The target was the putative HTH-type transcriptional regulator YdeP.

Target sequence: MHKGDYQCQEPSCPTEVTVDVIGGKWKALILTFLLPGPRRFGEISRFLPHASKRMLTLQLRELEEDGVIHREIYKEVPPKVEYSLTPFGETLKPILLLMADWGEKYVGKKLKQLKQVESRTF

Starting minibinder sequence: MKRVFNIPVSDDYAGFSVEDGEFFAIKKHPDGSLEEIPITPENLESFDDRVLLGVQIALSILVLEGNEKAYELFKLALEVWRRRLLQ

Predicted starting complex, target first:
Amino acid sequence: MHKGDYQCQEPSCPTEVTVDVIGGKWKALILTFLLPGPRRFGEISRFLPHASKRMLTLQLRELEEDGVIHREIYKEVPPKVEYSLTPFGETLKPILLLMADWGEKYVGKKLKQLKQVESRTF
Amino acid sequence: MKRVFNIPVSDDYAGFSVEDGEFFAIKKHPDGSLEEIPITPENLESFDDRVLLGVQIALSILVLEGNEKAYELFKLALEVWRRRLLQ
């Protein structure tokens, strides 16, 4: 059977959907920070100091629209706003943990490469 | 020589530092004083999740710069954090 014109569309579509949901500059990091439990906007902003507040607001809105996080407003003065993972968003946990595991191995590989270059300076 | 990372992960912590191959979390007290708490394999469990993520960020920067001691501690910090999420 020929691997015709359709192979690259079929294998990448589900992965592309996941990348569209959790990809971008900050979404995976936001989700990682939410894994232990609910966080206020200020806590997320302090964790990601290179992300502007405008950009964080946009990213959080997109995650909420995708049904991955929940935004809760508590009626007090001033109002308390918390973000948490939805039950569907919780299903991303094993994926996010595997991404962290892969990143750890990658930085270890880069460290070994740096040490090999340093030892070749004879 | 001392290097400081300004990663304010919570109201109680101002960042992280490294000096003479030793790593520290910088705690901010209510009176404004700063306390350097050593980050060691033995005390990683004592840090809350926000501090532990900040530790991982600071250590990963040092690993990508070639710091082997930082890498060993980074792996342990990630394992503690992962274990908490799986329990």
């Amino acid at each position: 059977m020929h691997k015709g014109d359709y192979q690259c569309q079929e294998p990448s579509c589900p992965t592309e959907v996941t990348v569209d949901v959790i990809g971008g500059k900050w979404k995976a990091l936001i989700l990682t920070f939410l894994l232990p439990g609910p966080r206020r906007f200020g806590e997320i902003s302090r964790f990601l100091p290179h992300a502007s507040k405008r950009m964080l607001t946009l990213q959080l809105r997109e995650l909420e629209e995708d049904g991955v996080i929940h935004r809760e407003i508590y009626k007090e003065v001033p109002p308390k706003v918390e973000y948490s993972l939805t039950p569907f968003g919780e299903t991303l946990k094993p994926i996010l943990l595997l991404m962290a595991d892969w990143g750890e191995k990658y930085v270890g590989k880069k460290l070994k490469q740096l040490k090999q270059v340093e030892s070749r300076t004879f | 020589m001392k290097r400081v990372f300004n990663i304010p992960v919570s109201d109680d912590y101002a960042g992280f530092s490294v000096e003479d191959g030793e790593f520290f979390a910088i705690k901010k007290h209510p009176d404004g004083s700063l306390e350097e708490i050593p980050i060691t394999p033995e005390n990683l469990e004592s840090f809350d999740d926000r501090v532990l993520l900040g530790v991982q960020i600071a250590l990963s920067i040092l690993v990508l710069e070639g710091n082997e001691k930082a890498y060993e501690l980074f792996k342990l910090a990630l394992e503690v954090w992962r274990r908490r999420l799986l329990q």

All structures and binding effects here were computed rather than measured, and they may be mistaken.

The first design changed the binder's L to F at position 85, in helix 2. L85 had rested against target L35 and P36 and made a backbone hydrogen bond to target K93. The substitution was predicted to be neutral, and the starting sequence remained the working design. The ring reached target L35, K93 and L97 but gave up P36 and the hydrogen bond. Contacts also shifted elsewhere, so gains and losses may have cancelled.

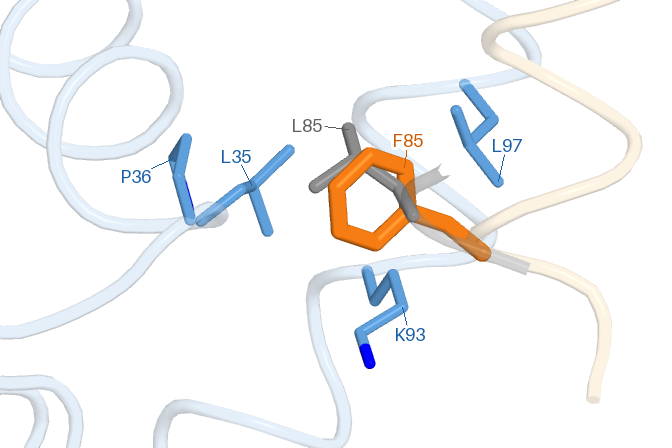
L to F at position 85 beside target L35, P36, K93 and L97, with the old side chain gray, the new one orange and target residues blue. Only one of the repeated predictions is pictured each time, with dashes for its possible hydrogen bonds; the text counts only contacts that most of the models share.

Next came N to D at position 67, a binder loop residue that only grazed target L111. Predicted binding was about the same, and the substitution was not kept. D67 stayed just as peripheral, which probably explains why the added charge mattered little.

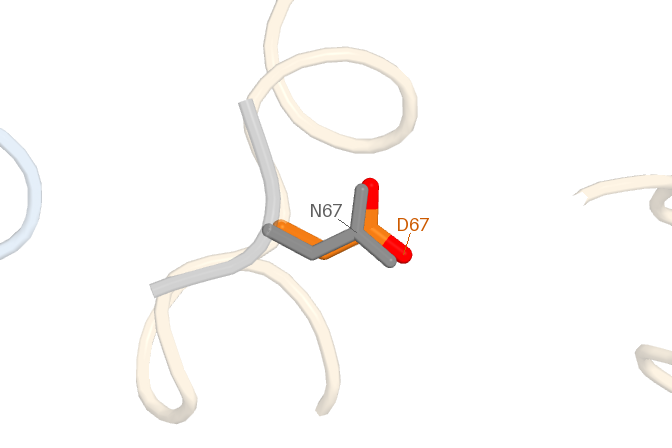
N to D at position 67, with no target residue near enough to draw.

In helix 1, binder L64 lay against target V107 and K110. Changing L to F at position 64 was computed to be unfavorable. No reliable binding geometry emerged, but a rigid aromatic ring may have fitted this spot less well than the smaller leucine.

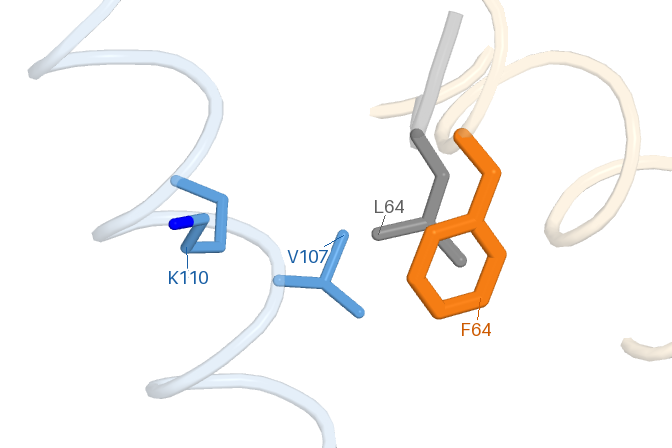
L to F at position 64, with target V107 and K110.

One design combined K to Y at position 75 with R to K at position 82, both in helix 2. K75 had touched target E104, and R82 had formed a salt bridge with target D101. The pair was predicted to bind far worse, and its placement was uncertain. Removing a positive charge beside E104 could have been costly, though this design alone could not separate the two substitutions.

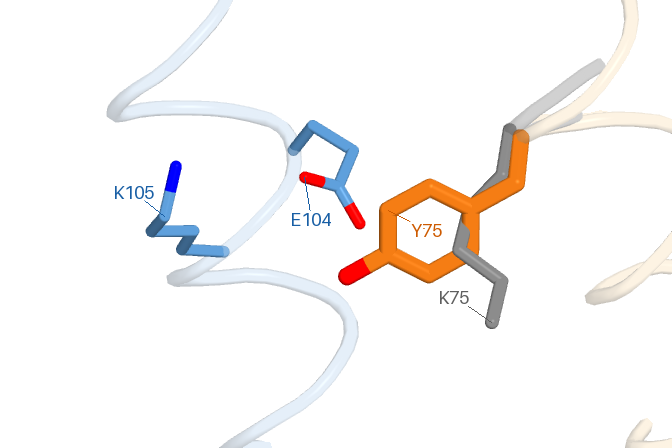
K to Y at position 75, laid onto the working design's pose, with target E104 and K105.

E to F at position 68 replaced a helix 2 glutamate that leaned on target L111 and K115. This design was far inferior by the score and gave no dependable model of the complex. Glutamate can lay its methylene groups against a leucine while offering negative charge near a lysine, a combination that phenylalanine presumably could not match.

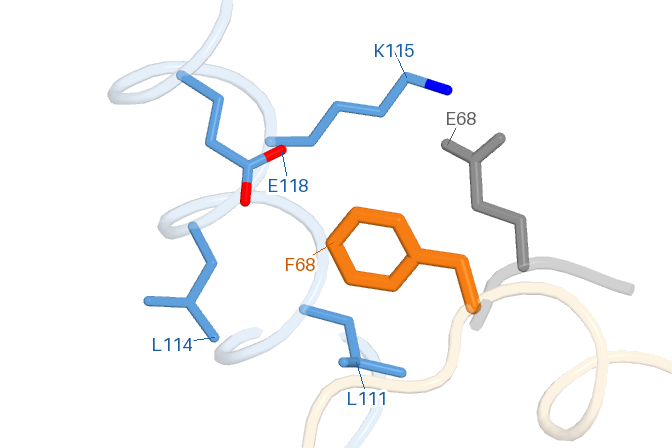
E to F at position 68, with target L111, L114, K115 and E118.

N to Q at position 67 was paired with L to E at position 78. Binder N67 had brushed target L111, while L78, in helix 2, had covered target A100 and E104. Together they were predicted to be strongly deleterious, leaving the binding mode unresolved. Neither was tested alone, but E78 was the likelier cause, since it would put a negative charge beside the target's acidic D101 and E104.

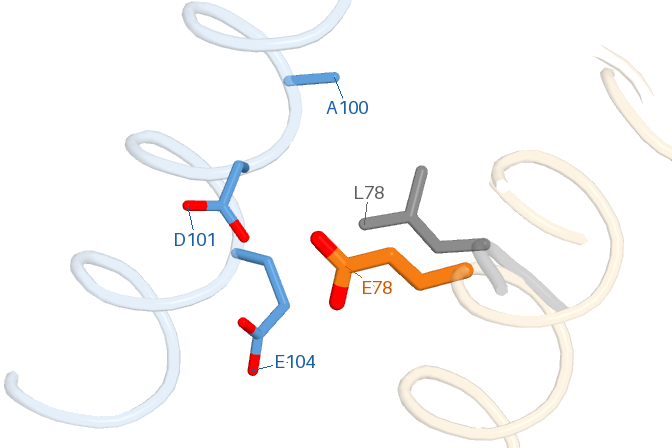
L to E at position 78, overlaid on the working design's pose, with target A100, D101 and E104.

Binder E68, the neighbor of target L111 and K115, was varied again, this time as E to D at position 68. The design was predicted to bind worse and could not be placed with confidence. Aspartate keeps the charge but is one methylene shorter, suggesting that reach mattered here and charge alone was not enough.

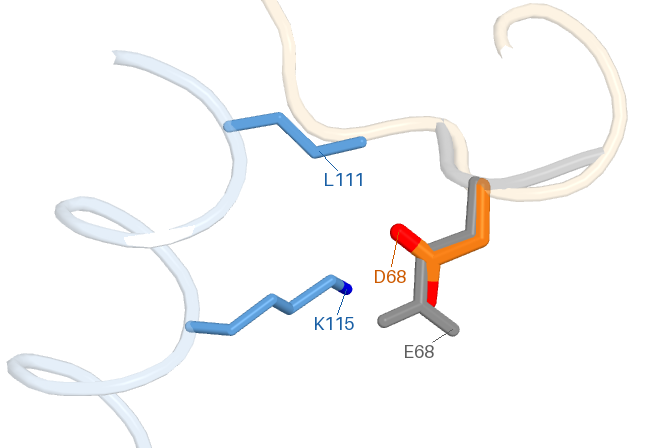
E to D at position 68, laid onto the working design's pose, with target L111 and K115.

Another design joined P to E at position 8 with W to H at position 81. The binder's loop residue P8 had skimmed target R46, and W81, in helix 2, had spanned target T32, L35 and L97. The combination was computed to be highly unfavorable, with no trustworthy structure. A smaller, more polar ring probably covered that largely hydrophobic patch poorly, although losing the loop's proline may have contributed.

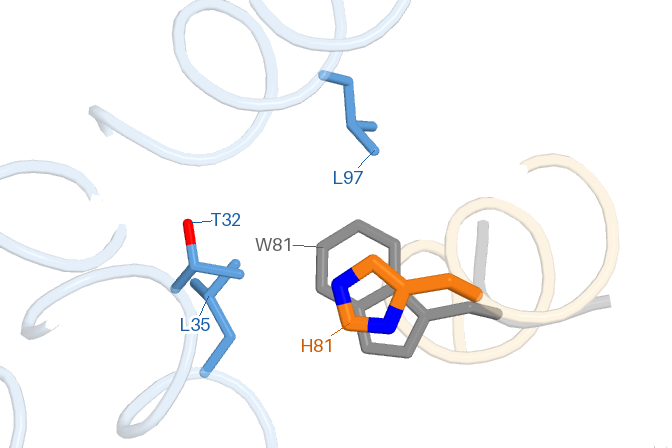
W to H at position 81, with target T32, L35 and L97.

G to W at position 66 altered the loop between the binder's helices, where glycine made a backbone hydrogen bond to target K115. The variant was predicted to bind much worse, and its contacts could not be established. Glycine allows backbone angles that other residues resist, so tryptophan may have strained the turn or crowded the target.

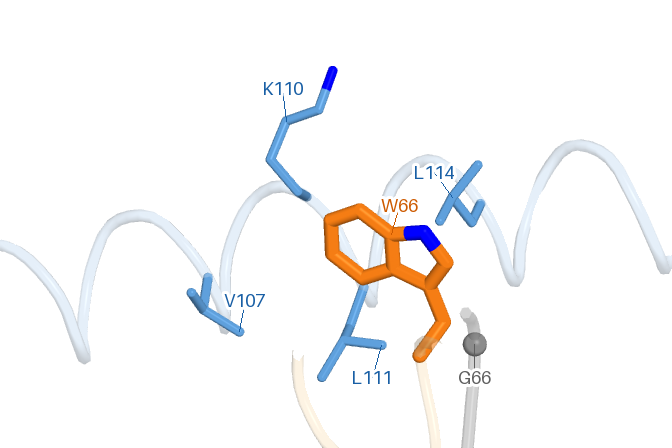
G to W at position 66, with target V107, K110, L111 and L114.

Helix 1 then received R to E at position 50 and L to V at position 53. R50 had contacted target F33 and the like-charged R39 and formed a salt bridge with target E43, while L53 had met target F33 and F47. The design was far inferior by the score and had no convincing docked arrangement. The reversed charge could have repelled E43, and valine could have fallen short of the aromatic rings, but their shares were unknown.

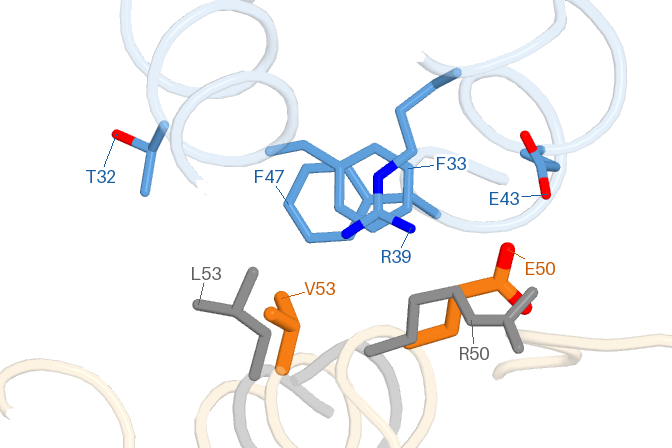
R to E at position 50 and L to V at position 53, with target T32, F33, R39, E43 and F47.

V to A at position 63 shortened a helix 1 side chain that pressed against target V107 and L111. It was predicted to be beneficial, and this variant became the working design. A63 hardly reached either residue, so extra contact was not the explanation. Alanine favors helices more than beta-branched valine does, and it may also have eased a tight fit.

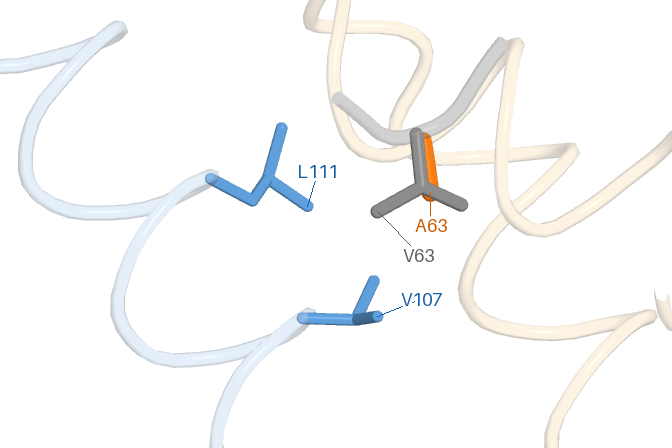
V to A at position 63, with target V107 and L111.

From there, A to I at position 63 enlarged the residue that now only brushed target V107 and L111. The result was predicted to bind far worse than the working design. Isoleucine restored packing against both, but binder Y71 lost its contact with target V107. The order of alanine, then valine, then isoleucine suggested that branched bulk here interfered with the fit of the helices.

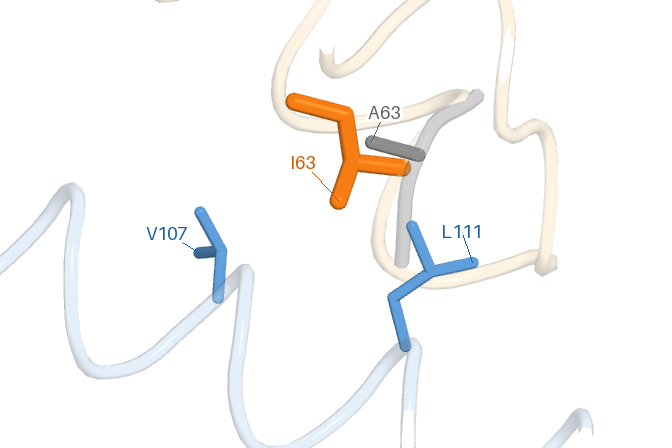
A to I at position 63, with target V107 and L111.

Binder F74, in helix 2, sat against target E104 in the working design. F to K at position 74 was computed to be strongly unfavorable, and the modelled complex was unreliable. Although lysine could in principle pair with glutamate, the ring probably supplied nonpolar packing that a flexible, charged chain could not.

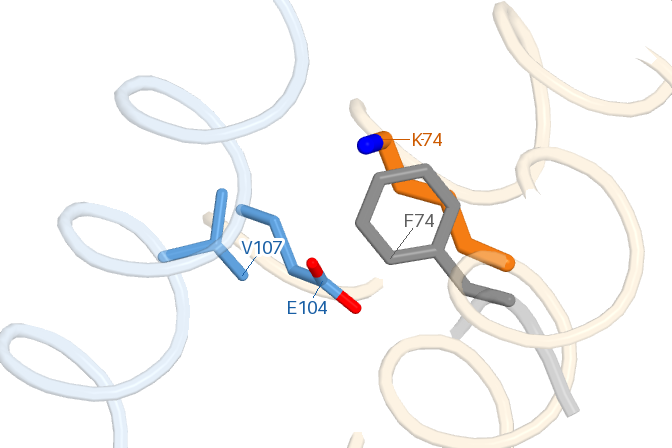
F to K at position 74, with target E104 and V107.

R to K at position 82 was then made alone, at the binder's salt bridge to target D101. This design was superior by the score and became the working design. K82 kept the bridge and also packed against D101, perhaps because its length suited the gap, even though binder E79 now lay near that like charge. In hindsight, Y75 was the likely liability in the earlier pair, although that design also still had V63.

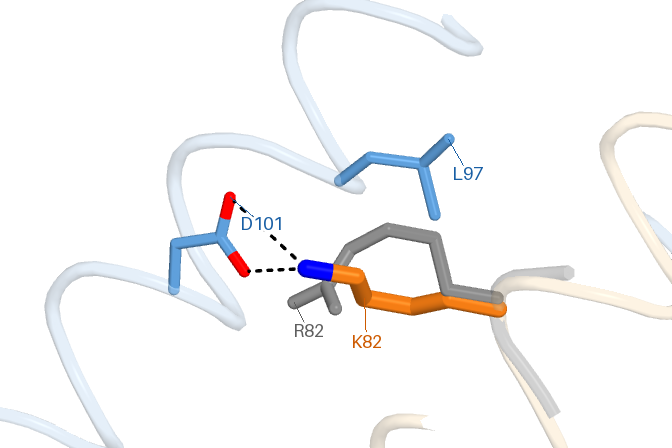
R to K at position 82, with target L97 and D101.

L to F at position 86 changed a residue near the end of helix 2 that touched target L97. It was predicted to be deleterious and was dropped. The ring still met L97, but binder L85 lost target P36, and binder R50 shifted from target F33 toward P36. The added bulk may have nudged the binder, though these mixed changes gave no clear explanation.

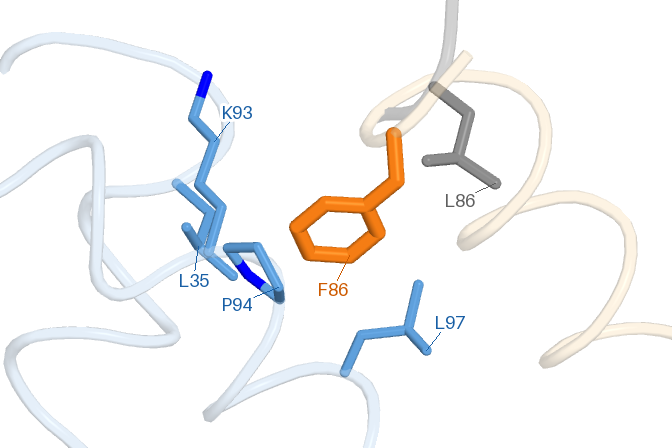
L to F at position 86, with target L35, K93, P94 and L97.

D to A at position 49 came together with L to I at position 85. Binder D49, in helix 1, had touched target P36, while L85 had contacted target L35 and P36 and made a backbone hydrogen bond to K93. The pair was predicted to bind better, and both were kept. A49 stayed against P36, and I85 retained leucine's contacts while adding packing against target K93 and L97. Fuller nonpolar coverage and the removal of a charge beside the proline were both plausible reasons, and neither was isolated.

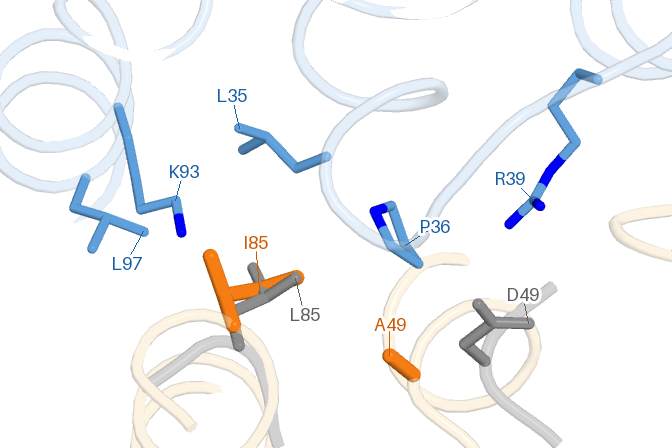
L to I at position 85 and D to A at position 49, with target L35, P36, R39, K93 and L97.

The best design overall carried A49, A63, K82 and I85, and was predicted to bind far better than the start, with a confidently modelled interface.

Its sequence: MKRVFNIPVSDDYAGFSVEDGEFFAIKKHPDGSLEEIPITPENLESFDARVLLGVQIALSILALEGNEKAYELFKLALEVWKRRILQ

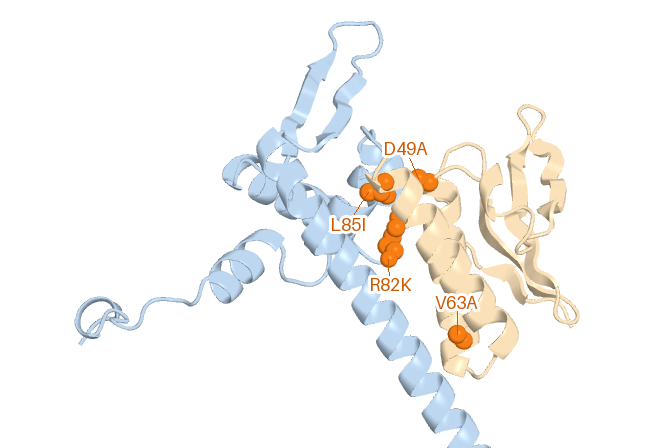
The whole final complex, with the target pale blue, the binder pale orange and side chains that differ from the start as orange spheres.

For this target, the predictions favored broad nonpolar coverage with a few well-placed charges. Binder L53 and I57 covered target F47, while binder W81, I85 and L86 shared the patch around target L35 and L97. Binder Y71, F74 and L78 lined the target helix from A100 to L111, with Y71 hydrogen bonding to target E104. The favored design also placed its K82 at target D101, its K75 beside target E104, its D11 at target R40 and R46, and its full-length E68 near target K115. It retained R50 against target P36 and R39.

The predictions also favored restraint in size, with alanine at binder position 63, glycine at 66, and leucine over phenylalanine at 64 and 86. They argued against lysine at 74 and, less certainly because the substitutions came in pairs, against acidic residues at 50 and 78, tyrosine at 75, and smaller side chains at 53 and 81.